Q: The target is a winged helix-turn-helix transcriptional regulator.

Target sequence: MIVKDSKDVEYDSKNARRIMEVLDLSERGMTISELAKALNLNRHTVTKICERLLLEKKIDYDEKGPAKIFYSIGPSKFVAKIQVSPIEYLWIDVFKNPKYKGEEPFVRINQTKHDNLIRMENKFRSVGAVAIKKSQIADLIKILKSVAEKEFGIKVD

Starting minibinder sequence: KEEQLRETLEEFERFLDEFRRAVERVIAAGAGSEDGQDSMRTLSAGFAFTTDKFARRFARILSQ

Predicted starting complex, target first:
């Protein structure tokens, strides 16, 4: 049973920051074992935090044999926020210069919900994110326009 | 061989620039705070890990 209170949430946030800080410096990424060793953290803790960071699209990984090598996606530029319910937002960010291996620029859409256990600036918890690469944006726009018009009768100019 | 060394040096130089900028951000935000001290310990660990990897890569190339 996992019961989270404000101390547990704050602890996870500190370790998430530490993982991001190390990955931001890592030229070729790090495995879970390497992160755990470098930061003196339990492997299970690192795994859980990396799963969250993956969902938030702050990191990604490559596979090297059976091991996953995680890397930081790099800095983003905030573009827009769309409120989808009283406690829920979609955040739209642009990553023009992704850090790892010349990855293609992309748009991240990250969905968050208000979390009563998070105080101050960390009121919202990510529930998931998607990355839309530069080369796919035009196709996605065409498809979303078609869906809006054909399925919902929404005119999109 | 020679191209491998140049590429590795360029990567190392980019890492050093990133490390310097990361340290400067911590100093600007208040290196004496608990969060600042945690960040400095984290950056130090990342530096040690990364420089060890670069040292091994250089050794491999030079042994060719």
């Amino acid at each position: 049973m996992i019961v989270k209170d404000s101390k547990d949430v704050e602890y996870d946030s500190k370790n998430a920051r530490r993982i991001m800080e190390v990955l931001d410096l890592s030229e070729r990424g790090m495995t879970i074992s390497e992160l755990a060793k470098a930061l003196n953290l339990n492997r299970h803790t690192v795994t859980k935090i990396c799963e969250r960071l993956l969902l938030e699209k702050k990191i990604d990984y490559d596979e090297k044999g059976p091991a996953k090598i995680f890397y930081s996606i790099g800095p983003s530029k905030f573009v827009a926020k769309i409120q989808v319910s009283p406690i829920e937002y979609l955040w739209i960010d642009v990553f023009k210069n992704p850090k790892y291996k010349g990855e293609e620029p992309f748009v991240r859409i990250n969905q968050t919900k208000h979390d009563n256990l998070i105080r101050m600036e960390n009121k919202f918890r990510s529930v998931g994110a998607v990355a839309i690469k530069k080369s796919q944006i035009a196709d996605l726009i065409k498809i979303l326009k078609s869906v809006a018009e054909k399925e919902f009768g929404i005119k999109v100019d | 061989k020679e191209e491998q060394l140049r590429e590795t040096l360029e990567e190392f130089e980019r890492f050093l620039d990133e490390f310097r900028r990361a340290v400067e951000r911590v100093i600007a935000a208040g290196a004496g705070s608990e969060d600042g001290q945690d960040s400095m310990r984290t950056l130090s660990a990342g530096f040690a890990f990364t420089t060890d990897k670069f040292a091994r890569r250089f050794a491999r190339i030079l042994s060719q």

A: All structures and binding outcomes here are computed predictions, not assay measurements.

Q: What does the binder substitution S39K do?

A: It is predicted to destabilize the complex, so the starting design remains the baseline, the best so far. S39, in the binder's second helix, hydrogen-bonds to target E21. Lysine could pair with glutamate in principle, but the variant cannot be placed reliably, perhaps because the longer side chain does not fit.

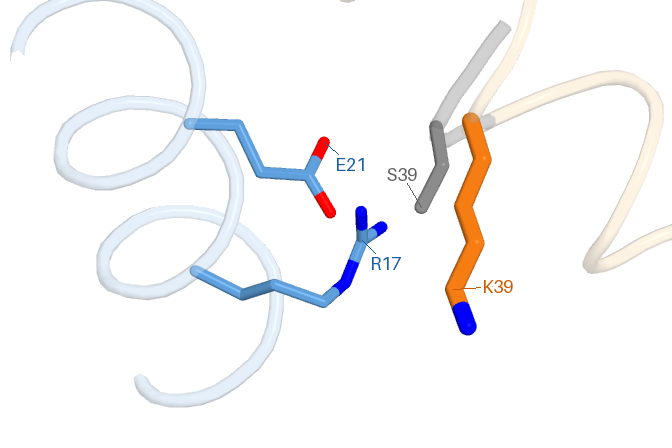
S39K beside target R17 and E21, with the old side chain in gray, the new one in orange and target residues in blue. In every panel, a dashed line is a polar contact in that particular model; the text goes by what most predictions agree on, which may be fewer bonds.

Q: What about E34I in the same helix?

A: E34I scores below the baseline. Binder E34 forms a salt bridge with target K14, which isoleucine cannot do. That loss may be the cause, though there is no dependable model of the new complex.

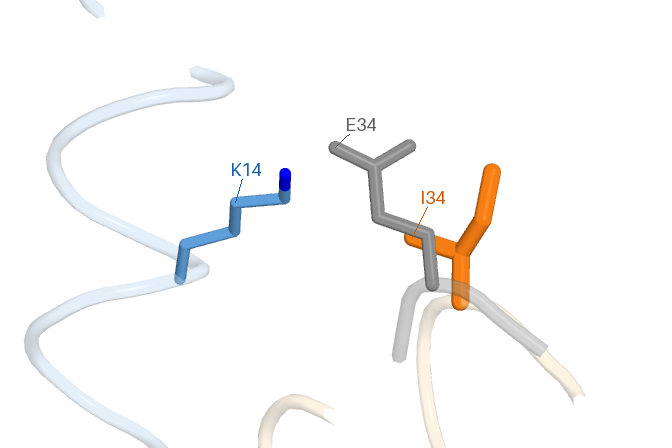
Binder E34I with target K14.

Q: How does F49Y fare?

A: It is predicted to be tolerated, with no real gain, so phenylalanine stays. F49, in the second helix, rests against target M30 and E34. Tyrosine keeps both contacts, reaches target A38 and hydrogen-bonds to target E34. An added hydrogen bond need not help, since it may only replace bonds to water.

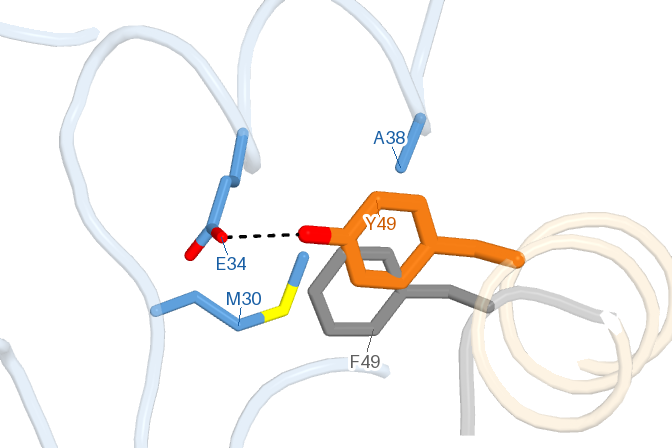
F49Y with target M30, E34 and A38.

Q: And A22G, in the binder's first helix?

A: That is predicted to be damaging. A22 only grazes target L25, and the glycine variant's placement is uncertain. Glycine makes a backbone more flexible, so a less stable helix may matter more than the small contact.

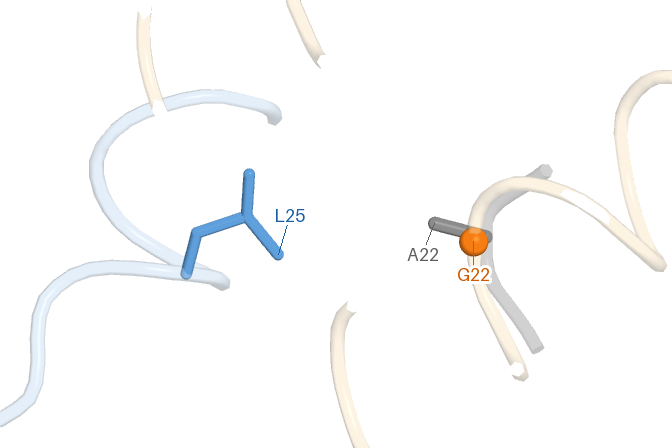
A22G with target L25.

Q: What happens with F49H?

A: It scores below the baseline, and no clear binding arrangement emerges. Histidine is smaller and more polar than phenylalanine or tyrosine, so it probably covers target M30 and the carbon chain of target E34 less well.

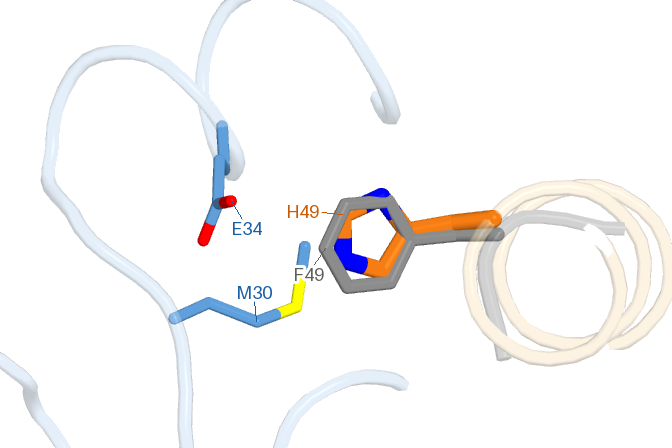
F49H with target M30 and E34.

Q: What does E11Y do?

A: It is predicted to destabilize the complex severely. E11, in the first helix, sits near the like-charged target E27 but forms a salt bridge with target R28. Tyrosine removes both repulsion and attraction. The resulting complex is uncertain, but the outcome suggests that the salt bridge outweighs the repulsion.

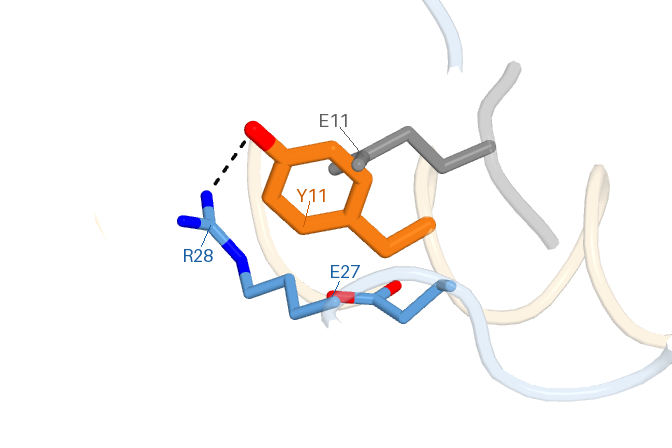
E11Y with target E27 and R28.

Q: How about F54N?

A: It scores about level with the baseline and is not kept. Neither residue at this second-helix position makes a consistent target contact, which may be why such a large chemical change matters so little.

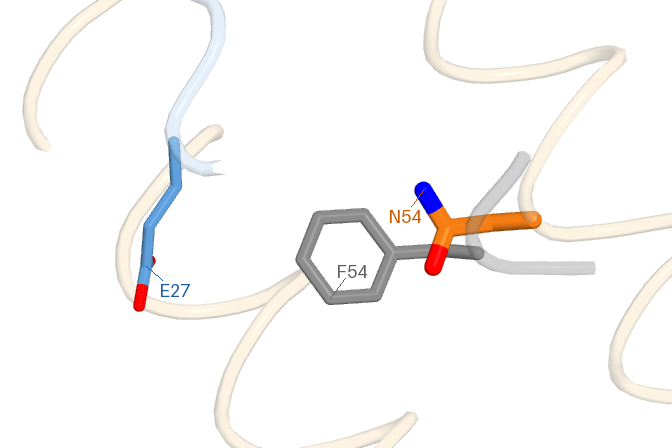
F54N with target E27.

Q: What comes of D35E?

A: D35E is predicted to stabilize the complex and becomes the baseline. At this second-helix position, both acids lie against target R17 and form a salt bridge with it, while the bridge from binder E34 to target K14 disappears. Glutamate's extra reach may improve the pairing, but the contacts alone do not explain the gain.

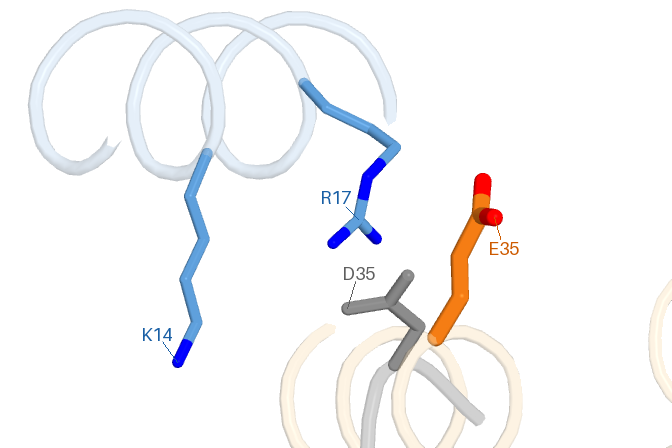
D35E with target K14 and R17.

Q: With E35 in place, what does E18I do?

A: It scores far above the baseline and is carried forward. E18, in the first helix, pairs with target K99 in the starting design, but by this step only brushes it and target L25. Isoleucine packs against L25, and covering that hydrophobic side chain plausibly drives the gain. Elsewhere, binder D38 gains a salt bridge with target R18, and binder F49 reaches target K37. Binder F15 loses its packing with target L25, and binder T42 its hydrogen bond to target R18.

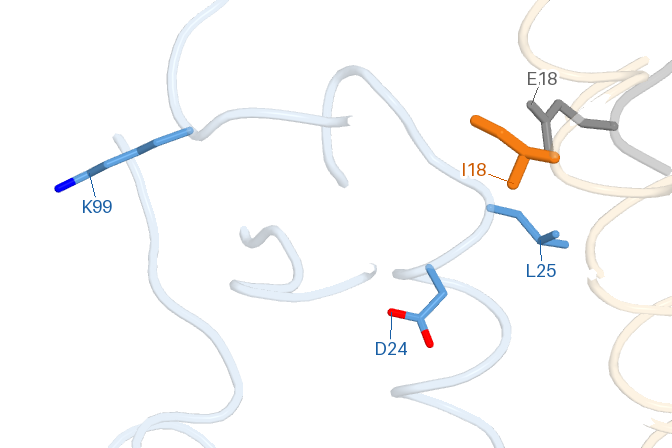
E18I with target D24, L25 and K99.

Q: And F19Q, next door?

A: F19Q is predicted to be highly damaging. F19 also lies against target L25, and with glutamine the binder has no well-defined placement. A polar amide is probably a poor replacement for a broad nonpolar ring.

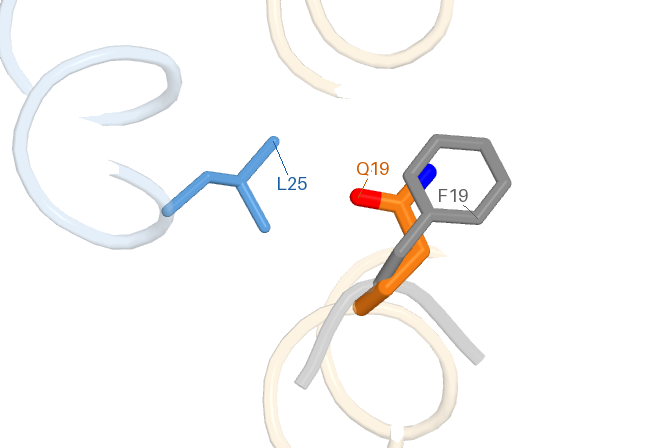
F19Q with target L25.

Q: What is the effect of T50L?

A: It is predicted to be advantageous and joins the baseline. T50, in the second helix, has no lasting contact with the target, whereas leucine reaches target L25 and S26. The longer nonpolar side chain appears to extend the hydrophobic patch around L25.

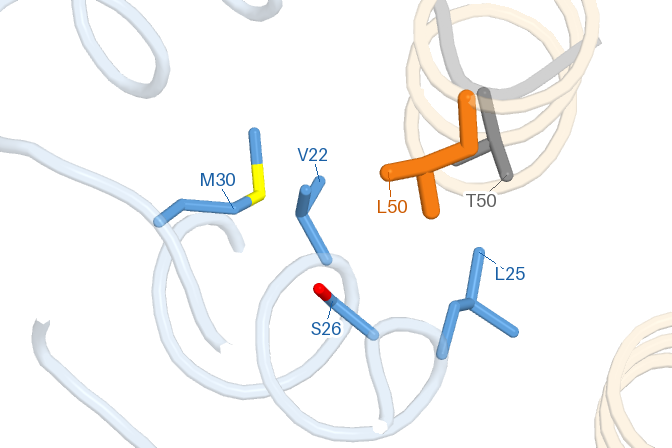
T50L with target V22, L25, S26 and M30.

Q: How does F19K compare?

A: It scores far below the baseline, without a trustworthy model of the complex. Lysine replaces the ring that meets target L25 with a flexible, charged chain, which is likely costly to bury.

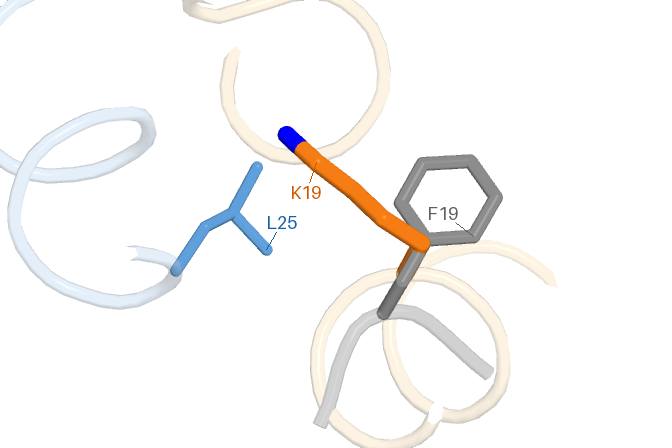
F19K laid onto the earlier design's pose, with target L25.

Q: What about reversing a charge with E35R?

A: The reversal is predicted to be tolerated but brings no gain, so E35 stays. Its salt bridge with target R17 gives way to two neighboring positive charges. Meanwhile, binder D38 switches its salt bridge from target R18 to K14, and binder T42 gains packing against target E21. These adjustments may offset the loss.

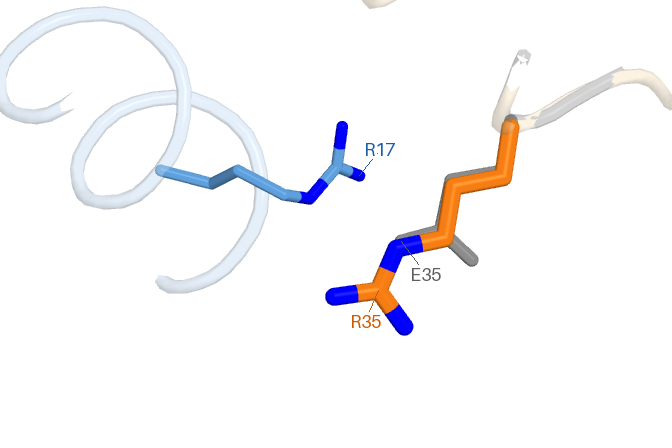
E35R with target R17.

Q: What does F19M do?

A: It is predicted to destabilize the complex greatly, even though methionine still contacts target L25. Binder T42 regains its hydrogen bond to target R18, while binder D38 loses its salt bridge there. Taken with glutamine and lysine, this suggests that position 19 depends on the ring's size and shape as well as its hydrophobicity.

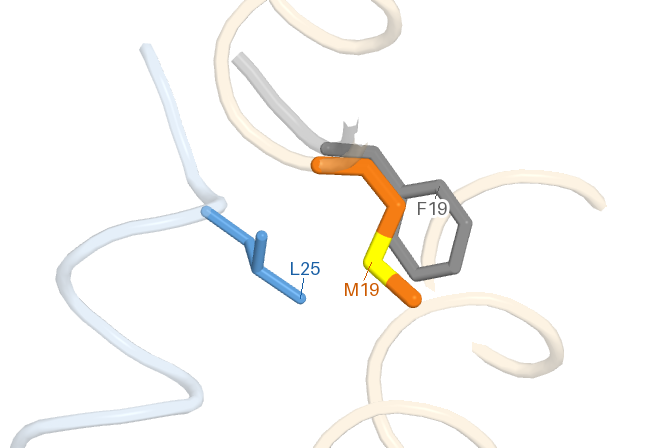
F19M with target L25.

Q: And E13L?

A: The prediction is essentially unchanged, and the baseline stands. Neither glutamate nor leucine at this first-helix position engages the target consistently, so the added hydrophobic surface seems to have no partner.

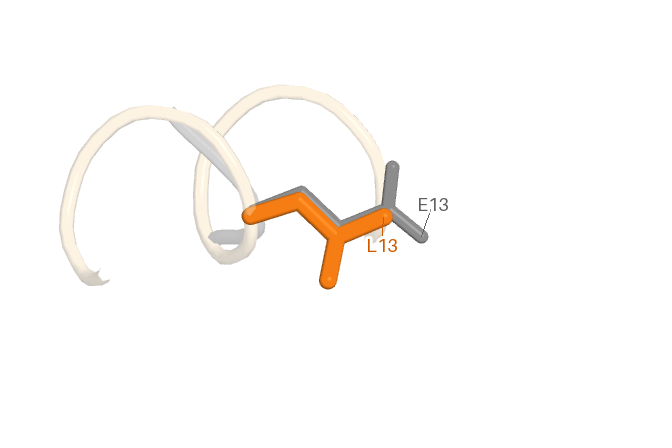
E13L, with no target residue close enough to be drawn.

Q: How does T42I fare?

A: It scores far below the baseline. T42, in the second helix, packs against target R18, and isoleucine keeps that contact while adding target L39. The contacts therefore do not account for the drop. Threonine's smaller size or its hydroxyl may suit this partly charged surface better.

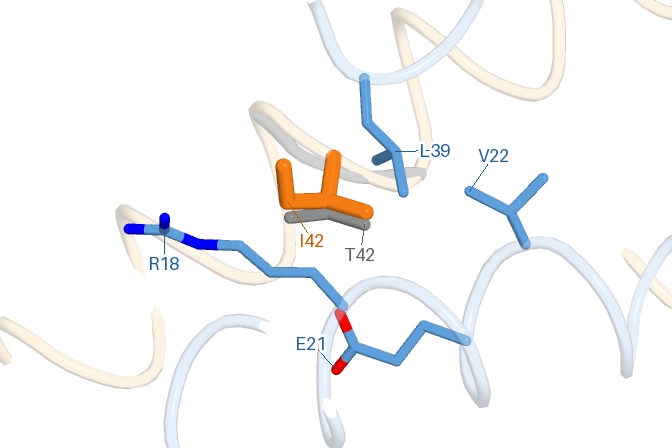
T42I with target R18, E21, V22 and L39.

Q: What happens with F49N?

A: The substitution is predicted to be severely damaging. In this baseline, F49 spans target M30, E34, K37 and A38, while the asparagine variant cannot be positioned with confidence. As with histidine, a smaller polar group probably cannot cover that surface.

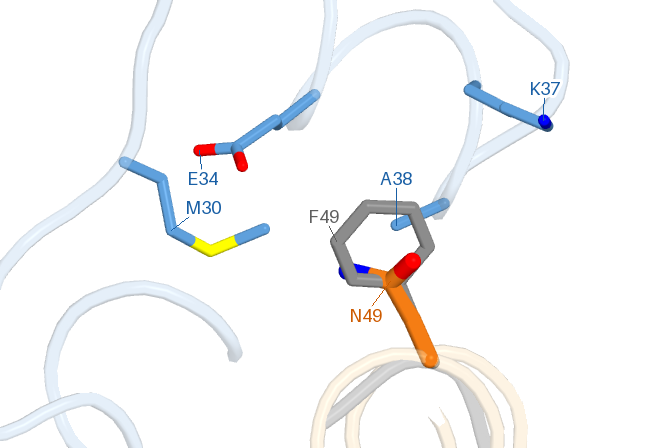
F49N laid onto the earlier design's pose, with target M30, E34, K37 and A38.

Q: What about T42Q?

A: T42Q is predicted to destabilize the complex strongly, and it is unclear what replaces threonine's contact with target R18. Polar glutamine and nonpolar isoleucine both fare badly and both are larger than threonine, so limited room is a reasonable inference.

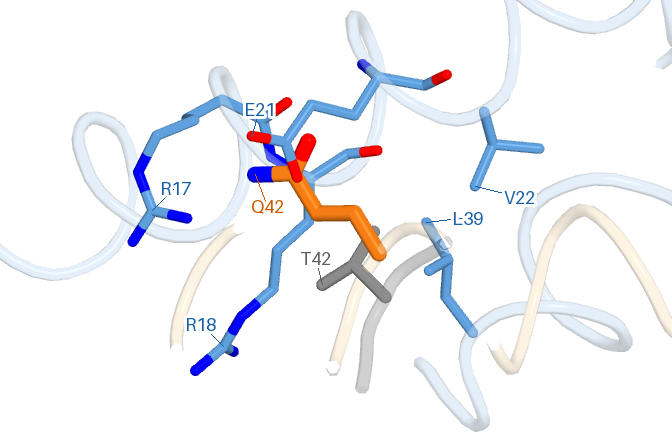
T42Q laid onto the earlier design's pose, with target R17, R18, E21, V22 and L39.

Q: What does R57K change?

A: It scores on a par with the baseline and is not adopted. R57, in the second helix, lies against target R28 despite their like charges. Lysine loses the packing but keeps a positive charge nearby, and binder E35 gains packing against target R17. Any repulsion from R28 presumably persists.

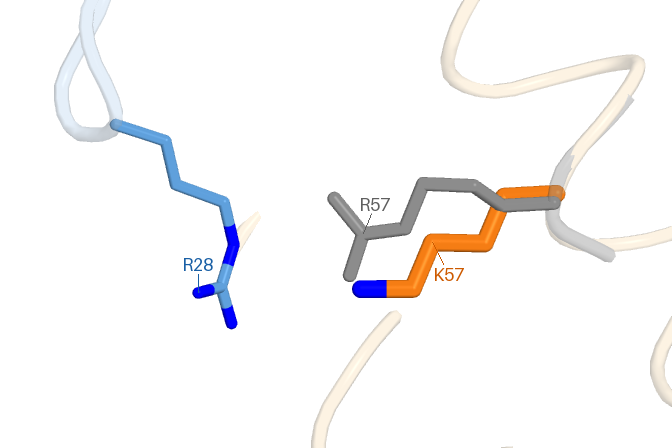
R57K with target R28.

Q: Which design comes out best overall?

A: The one carrying D35E+E18I+T50L. It scores far above the starting design, and its interface is predicted with confidence.

Its sequence: KEEQLRETLEEFERFLDIFRRAVERVIAAGAGSEEGQDSMRTLSAGFAFLTDKFARRFARILSQ

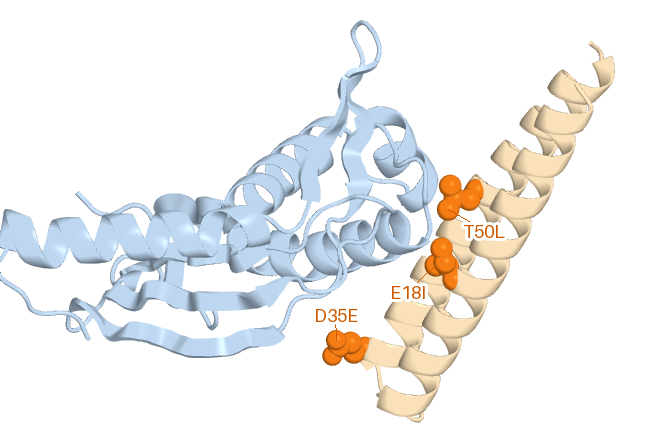
The whole final complex, with the target in pale blue, the binder in pale orange and the side chains changed by D35E+E18I+T50L as orange spheres.

Q: What does this target want from a binder?

A: The predictions favor a hydrophobic cluster around target L25, supplied in the best design by binder F15, I18, F19, L43 and L50. Isoleucine at 18 gives the largest predicted gain, leucine at 50 adds to it, and phenylalanine at 19 far outperforms every replacement tried. Binder position 49 favors a large aromatic ring, phenylalanine or tyrosine, over the surface around target M30.

Around these patches, the predictions favor mostly complementary polar groups. Binder E11 pairs with target R28, and the small binder residues S39 and T42 sit against target R17, R18 and E21. Binder E35 and D38 face the same arginines, with glutamate preferred to aspartate at 35, although arginine is tolerated there. Binder R14 and K53 form modelled salt bridges with target E27 and E34, respectively, but no step tests them.

The predictions argue against removing the large rings at binder positions 19 and 49, enlarging 39 or 42, placing glycine at 22, or trading the salt-bridging glutamates at 11 and 34 of the starting design for bulky uncharged residues. Nonpolar side chains appear to help where they reach the patch around target L25, but an extra contact alone is no guarantee of stronger predicted binding.